# Nanobody mutations against ribonuclease VapC

The target is ribonuclease VapC from Spirosoma.

Target sequence: MTNPSGLFVDTNALIRLLEGDELVITLLSDRLVYASVITEMEMQCKANQPTEERKLIKSLLNDCIIIELTPQVKLEAIKIRRTTRMKLMDSIVAASARFHGLPIVTGDNAFERVAHLDLILLPPR

Starting nanobody, numbered sequentially along the chain: QVQLQESGGGLVQAGGSLRLTCALSERIRFLNAMGWFRQPPGKEREFVASLSWIDGSTHYTDSVKGRFTISRDNAENTLYLQMNSLKTEDTAVYYCAANVGYIGTGEEYYNYWGQGTQVTVSS

Folding the sequences together gives this model.
């Protein structure tokens, strides 16, 4: 096994980062950060968000490697949804991480149901 | 971890100039902004100036506009405050501060602080 260099984050983990959560800041500081296209979209969907906040979010997302919803990720998400009954959006997030062999950082313990997914579960705040 | 160290304070006559320096201990991932704050004698700490680490934009409190300039070095590990045309009311402890991680621009989002440097402006 090589030294880990990349972590996958869900939307909840990035929101915690944007709220100054020191654990998340420390965990991600020296790692490549991956996120799904679902998270990229969710972070930018808030209506009437001040311009300064939008710049910060865009800067954060530009610092991330965005995993697109490719045919391979789509097939993986279908498998996850069928086997776990997770919501489709969560299945896409889990699929993006699992297909690329990335540990997922999340505060949502629902991802524990996904077989063969490396999980770093954040404590409640 | 994130450590901020101010220097350059001292005693100066009204109308004079000082340059404050804030050294960052290391390159800071997720650094959104840096700022200068000051606490005048017997008063609450107040905002002076800020510099966005994202786009380089600056903001100043009204009482220092045109007299103070916030800037950073090319390596982005040093923050400056050039203070010109100093007035006795600029006397305060000056603090360097950083917003790391927070989405927001108010003082409550500055989560790392230096120890402060005294600036005294005599008449």

All structures and binding effects here are computed predictions, not laboratory measurements.

## CDR3 and the target's L18 to G20

What does I103->P do in the binder's CDR3?

Prediction: The effect is large and positive, and this mutant becomes the working design. I103 lies against target L18, E53, L56 and I57, with a backbone hydrogen bond to L18. Proline touches E52 instead, and binder Y102 takes over that bond and the L18 and E53 contacts. The rigid ring may favor this loop arrangement.

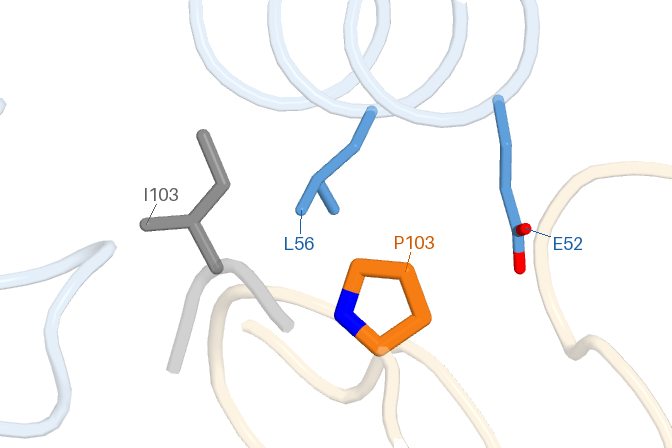
I103->P near target E52 and L56, with the old binder overlaid on the new pose (old side chain gray, new orange, target blue). Throughout, dashed lines are the polar contacts of just the one model drawn; some don't hold up in repeat predictions, and the text doesn't count them.

How does L31->V/Y102->R compare?

Prediction: It is a better predicted binder and replaces the working design. R102 keeps target L18 and E19 and adds G20, but gives up E53 and the backbone bond. Its charge may suit acidic E19. In CDR1, V31 only grazes target D63. The binder also shifts, bringing its Q1 and V2 to target D30 and S29, so neither mutation alone can be credited.

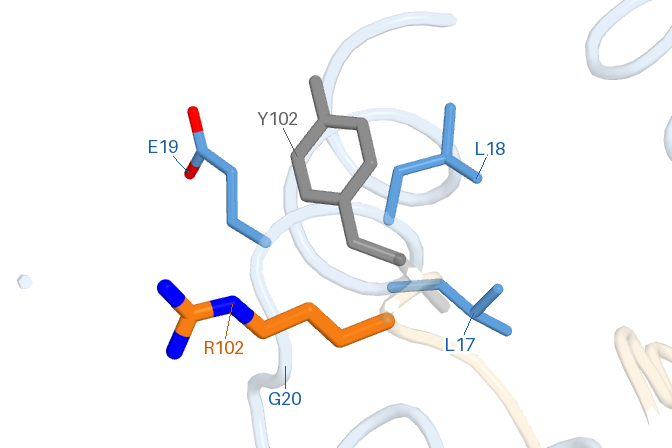
Y102->R beside target L18, E19 and G20, with the old binder overlaid on the new pose.

## The CDR1 and CDR3 contacts

What happens with N32->D/V100->L?

Prediction: The pair is predicted to destabilize the complex greatly and, like any poorer mutant, is not carried forward. N32 only brushes target L56, and V100 brushes I25 and S29. The mutant has no reliable pose, and such light contacts do not explain why.

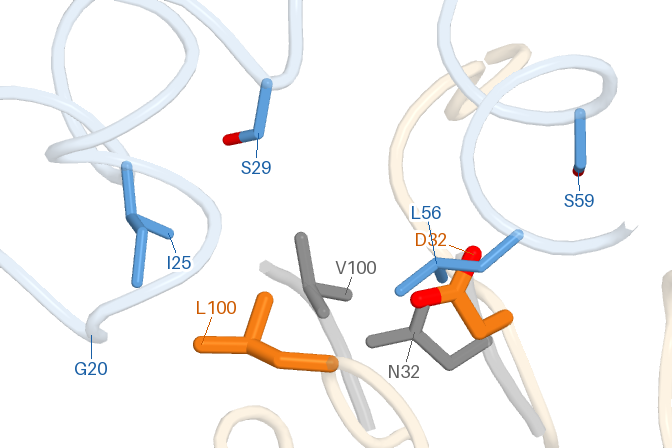
N32->D/V100->L overlaid on the working design's pose, near target I25, S29 and L56.

What about R29->H/N111->I?

Prediction: This is a much poorer predicted binder, with no dependable placement. R29 bonds backbone to backbone with target S29 and touches D63, while N111 skims I25. Shorter histidine may not reach the aspartate, though either mutation could be responsible.

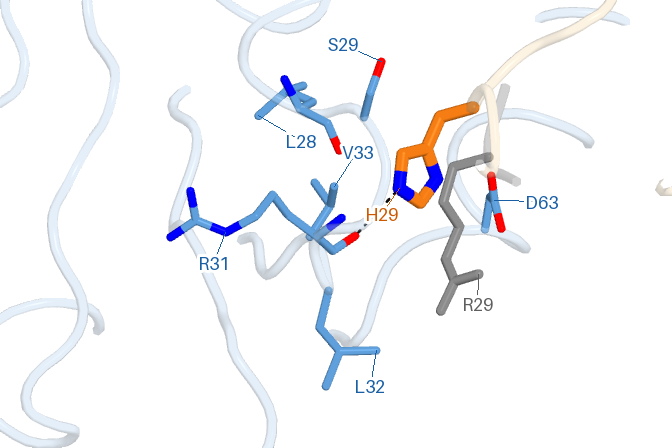
R29->H near target L28, S29, R31 and D63.

How does R102->V fare?

Prediction: It is predicted to weaken binding sharply. Arginine lies along target L18, E19 and G20, whereas valine leaves the pose uncertain. A short, neutral side chain probably cannot cover this stretch.

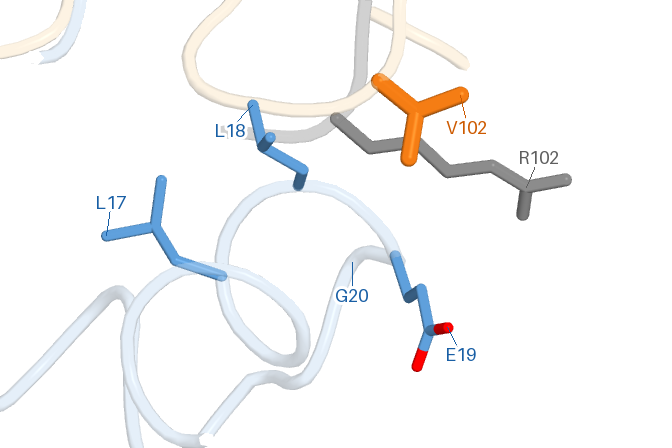
R102->V overlaid on the working design's pose, beside target L18, E19 and G20.

What follows from N32->S/R102->Q?

Prediction: The effect is strongly negative. S32 grazes target L56 just as asparagine does. Q102 makes a backbone bond to target L18 but loses arginine's side-chain contacts, and binder V2 and R29 let go of target S29. The new bond seems poor compensation.

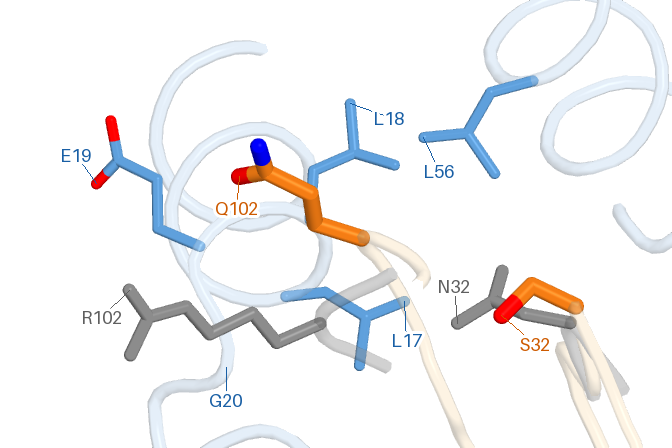
N32->S/R102->Q near target L18, E19, G20 and L56.

What is the effect of R29->E/V100->I/R102->H?

Prediction: The mutant is predicted to bind far more weakly, and its pose is unresolved. Arginines beside target D63 and E19 are both removed, and glutamate could repel D63. The share owed to isoleucine, near target I25, is unknown.

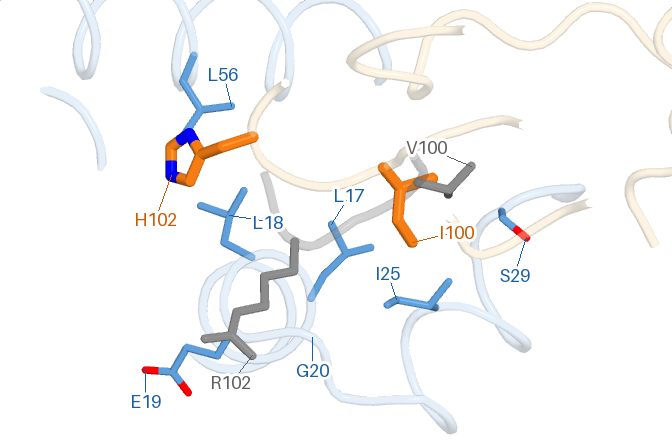
V100->I/R102->H overlaid on the working design's pose, near target E19, G20 and I25.

## CDR1 and the target's hydrophobic patch

What does F30->V do?

Prediction: It is predicted to destabilize the complex severely. F30 nestles among target L17, L28, V33, L60, D63 and C64, and its backbone bonds to D63. Valine yields no trustworthy pose, probably because it is too small to fill this largely hydrophobic site.

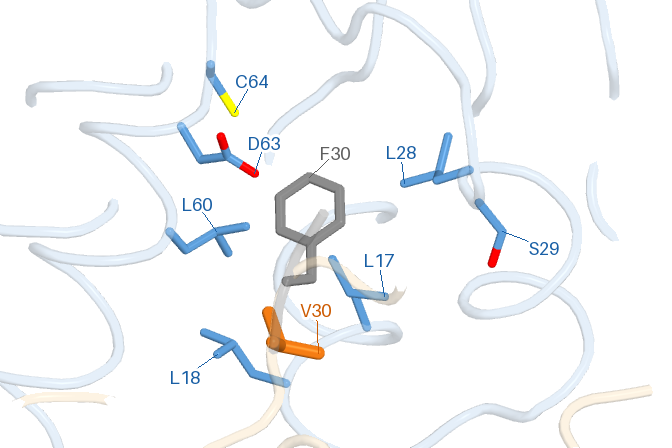
F30->V among target L17, L28, L60, D63 and C64.

How does R29->M/I54->L/N111->I compare?

Prediction: It is a far poorer predicted binder, with no settled pose. Methionine removes the charge near target D63. Leucine reshapes a CDR2 side chain resting on target K55, L56 and S59, and isoleucine replaces a polar group near I25. Their effects cannot be separated.

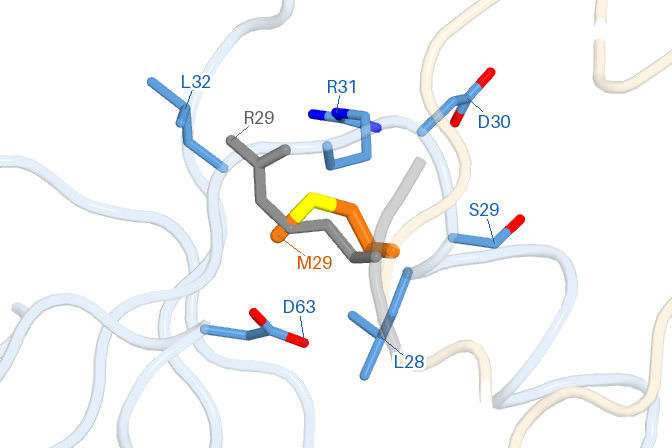
R29->M near target L28, S29, R31 and D63.

What happens with R102->Y/P103->V?

Prediction: The effect is large and negative. Y102 touches target E19 and G20, while V103 adds L18, E53 and a backbone bond to L18 to proline's current L56 contact. The binder shifts, and its R29 gains a salt bridge to target D63, but its Q1, V2 and R29 lose their links to target D30 and S29. This resembles the starting arrangement, which appears less favorable.

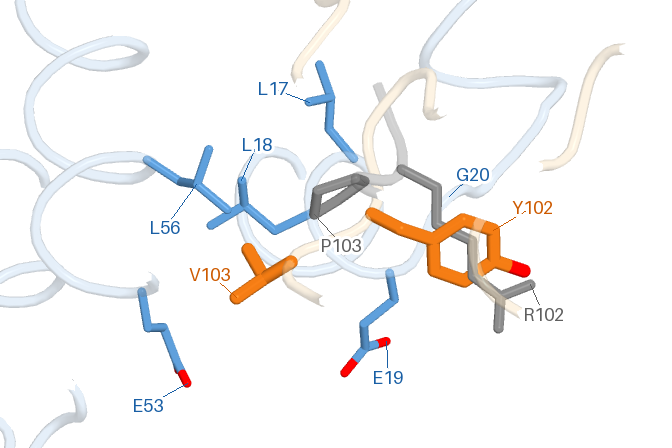
R102->Y/P103->V near target L18, E19, E53 and L56.

What about R29->I/F30->L/D55->E?

Prediction: Binding is predicted to weaken greatly, and no pose is reliable. Leucine may underfill the F30 site between target L17, L28 and L60. However, isoleucine also removes a charge near target D63, and glutamate lengthens a side chain that only grazes K55.

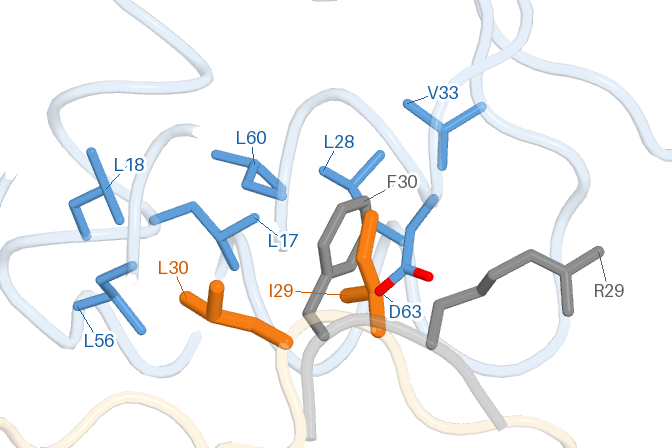
R29->I/F30->L near target L17, L28, L60 and D63.

How does R29->N/V31->I/Y112->F fare?

Prediction: It is predicted to bind more tightly and becomes the working design. N29 loses target D63 but keeps the S29 backbone bond and adds hydrogen bonds to the backbone of L28 and R31, a job well suited to a compact amide. I31 still grazes D63. In CDR3, F112 stays on target I25 without tyrosine's bond to S29, and binder I54 leaves target S59. The new bonds may explain the gain, but no mutant isolates them.

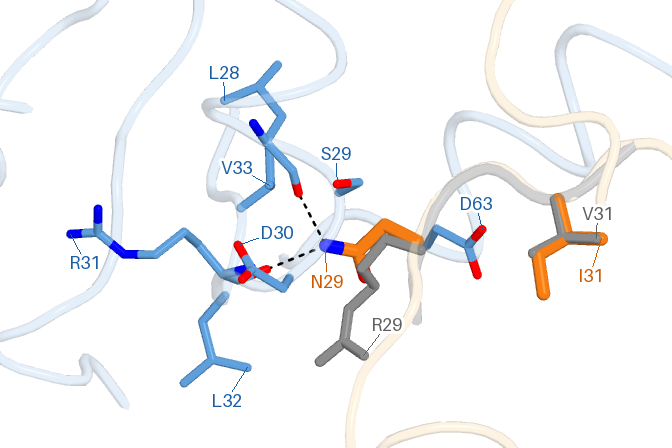
R29->N/V31->I near target L28, S29, R31 and D63.

What follows from F30->Y/G101->R?

Prediction: The effect is strongly negative, and the pose is uncertain. Tyrosine would put a hydroxyl into the hydrophobic F30 site. Arginine adds bulk and charge where glycine skims target L17, L18 and I25. Either could be costly.

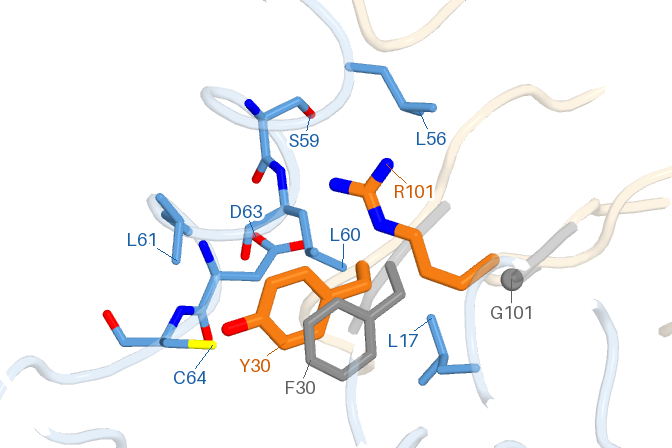
F30->Y/G101->R overlaid on the working design's pose, near target L17, L56, L60 and C64.

## CDR3, CDR2 and the target's helices

What does R102->Y do by itself?

Prediction: It is predicted to weaken binding greatly. Tyrosine keeps target L18 and E19, trades G20 for L56, and hydrogen bonds to E53 and the L18 backbone. Binder F112 also gains target S29. These contacts do not explain the drop, but the lost positive charge might.

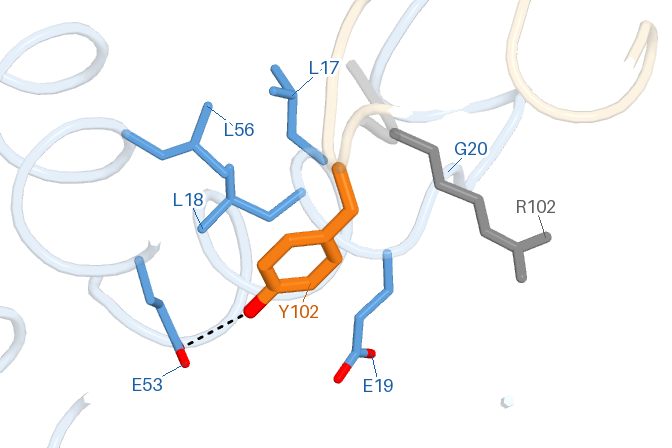
R102->Y near target L18, E19, E53 and L56.

And R102->H?

Prediction: This is a poorer predicted binder, by a moderate margin. Histidine holds target E19 and G20 but loses L18. Shorter and mostly neutral, it seems only a partial substitute for arginine.

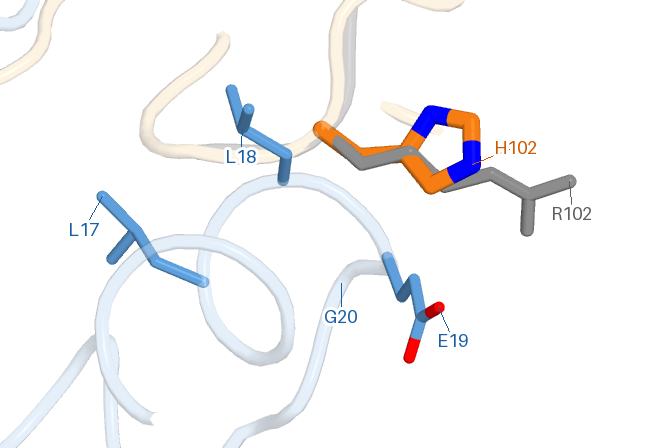
R102->H beside target L18, E19 and G20.

What is the effect of G101->F/N111->Y?

Prediction: The pair is predicted to destabilize the complex greatly, leaving no dependable pose. Both original residues lie close to target I25, and G101 also borders L17 and L18. There may be no room for rings, even on a hydrophobic surface.

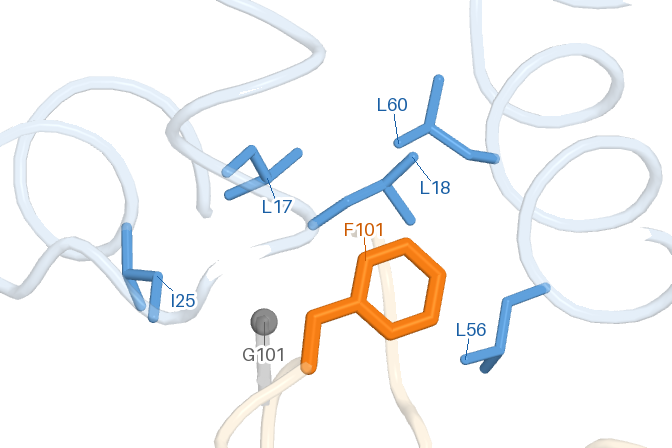
G101->F near target L17, L18, I25 and L56.

How does I54->L/G101->D/F112->L compare?

Prediction: It is predicted to bind much more weakly, with an unresolved pose. Aspartate brings charge toward target L17 and L18, while the leucines alter contacts with target K55 and I25. The cause is not isolated.

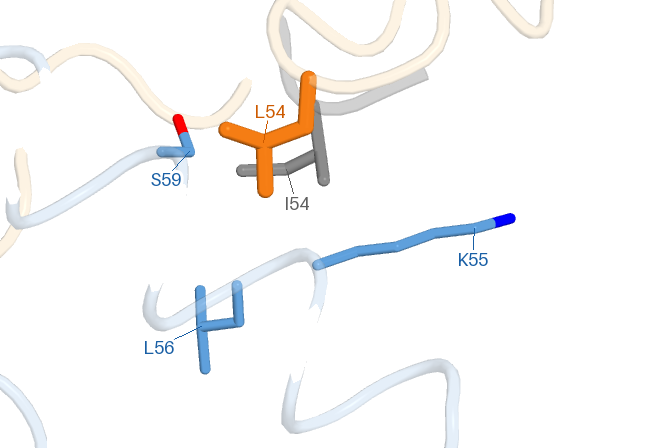
I54->L overlaid on the working design's pose, near target K55, L56 and S59.

What happens with I28->V/D55->T/P103->F?

Prediction: The effect is large and negative. V28 still grazes target S29, T55 brushes K55 and removes a like charge near E52, and F103 keeps proline's L56 contact. Binder R102 trades target E19 for a salt bridge to E22. The contacts give no clear reason, though losing proline's rigidity may matter.

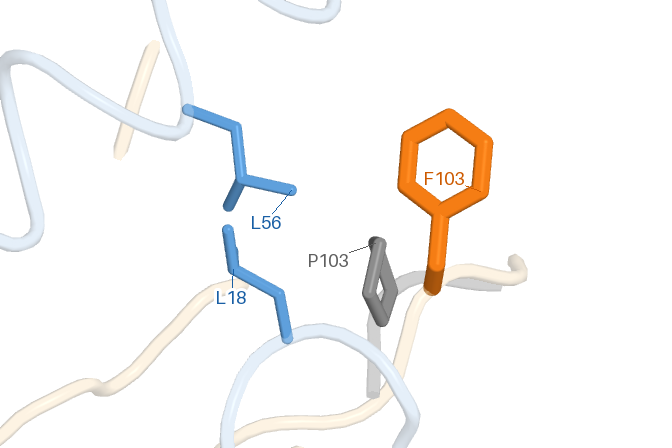
P103->F near target L18 and L56.

## The whole interface

The best design carries R29->N/L31->I/Y102->R/P103 in place of I103/Y112->F. It is a far better predicted binder than the start, and its interface is modelled with confidence.

Its sequence: QVQLQESGGGLVQAGGSLRLTCALSERINFINAMGWFRQPPGKEREFVASLSWIDGSTHYTDSVKGRFTISRDNAENTLYLQMNSLKTEDTAVYYCAANVGRPGTGEEYYNFWGQGTQVTVSS

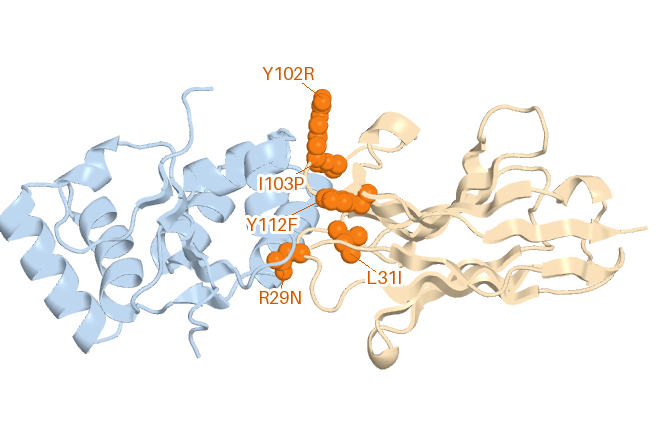
The final complex, with the target pale blue, the binder pale orange and side chains that differ from the start as orange spheres.

The predictions favor phenylalanine at binder position 30, filling the patch around target L17, L28, V33 and L60. Beside it, they favor a side chain at 29 that hydrogen bonds to the target backbone, as asparagine does. In CDR3 they favor long, positive arginine at 102, along target L18 to G20, and rigid proline at 103, against L56. Binder F112 on target I25 and I54 on K55 add support, as do Q1, V2 and R27 along target S29 to L32.

They disfavor shrinking F30 or replacing R102. Bulk or charge at G101 also looks unfavorable, though it appears only alongside other mutations. An extra hydrogen bond or salt bridge is not enough to strengthen predicted binding when it comes at the expense of these side chains.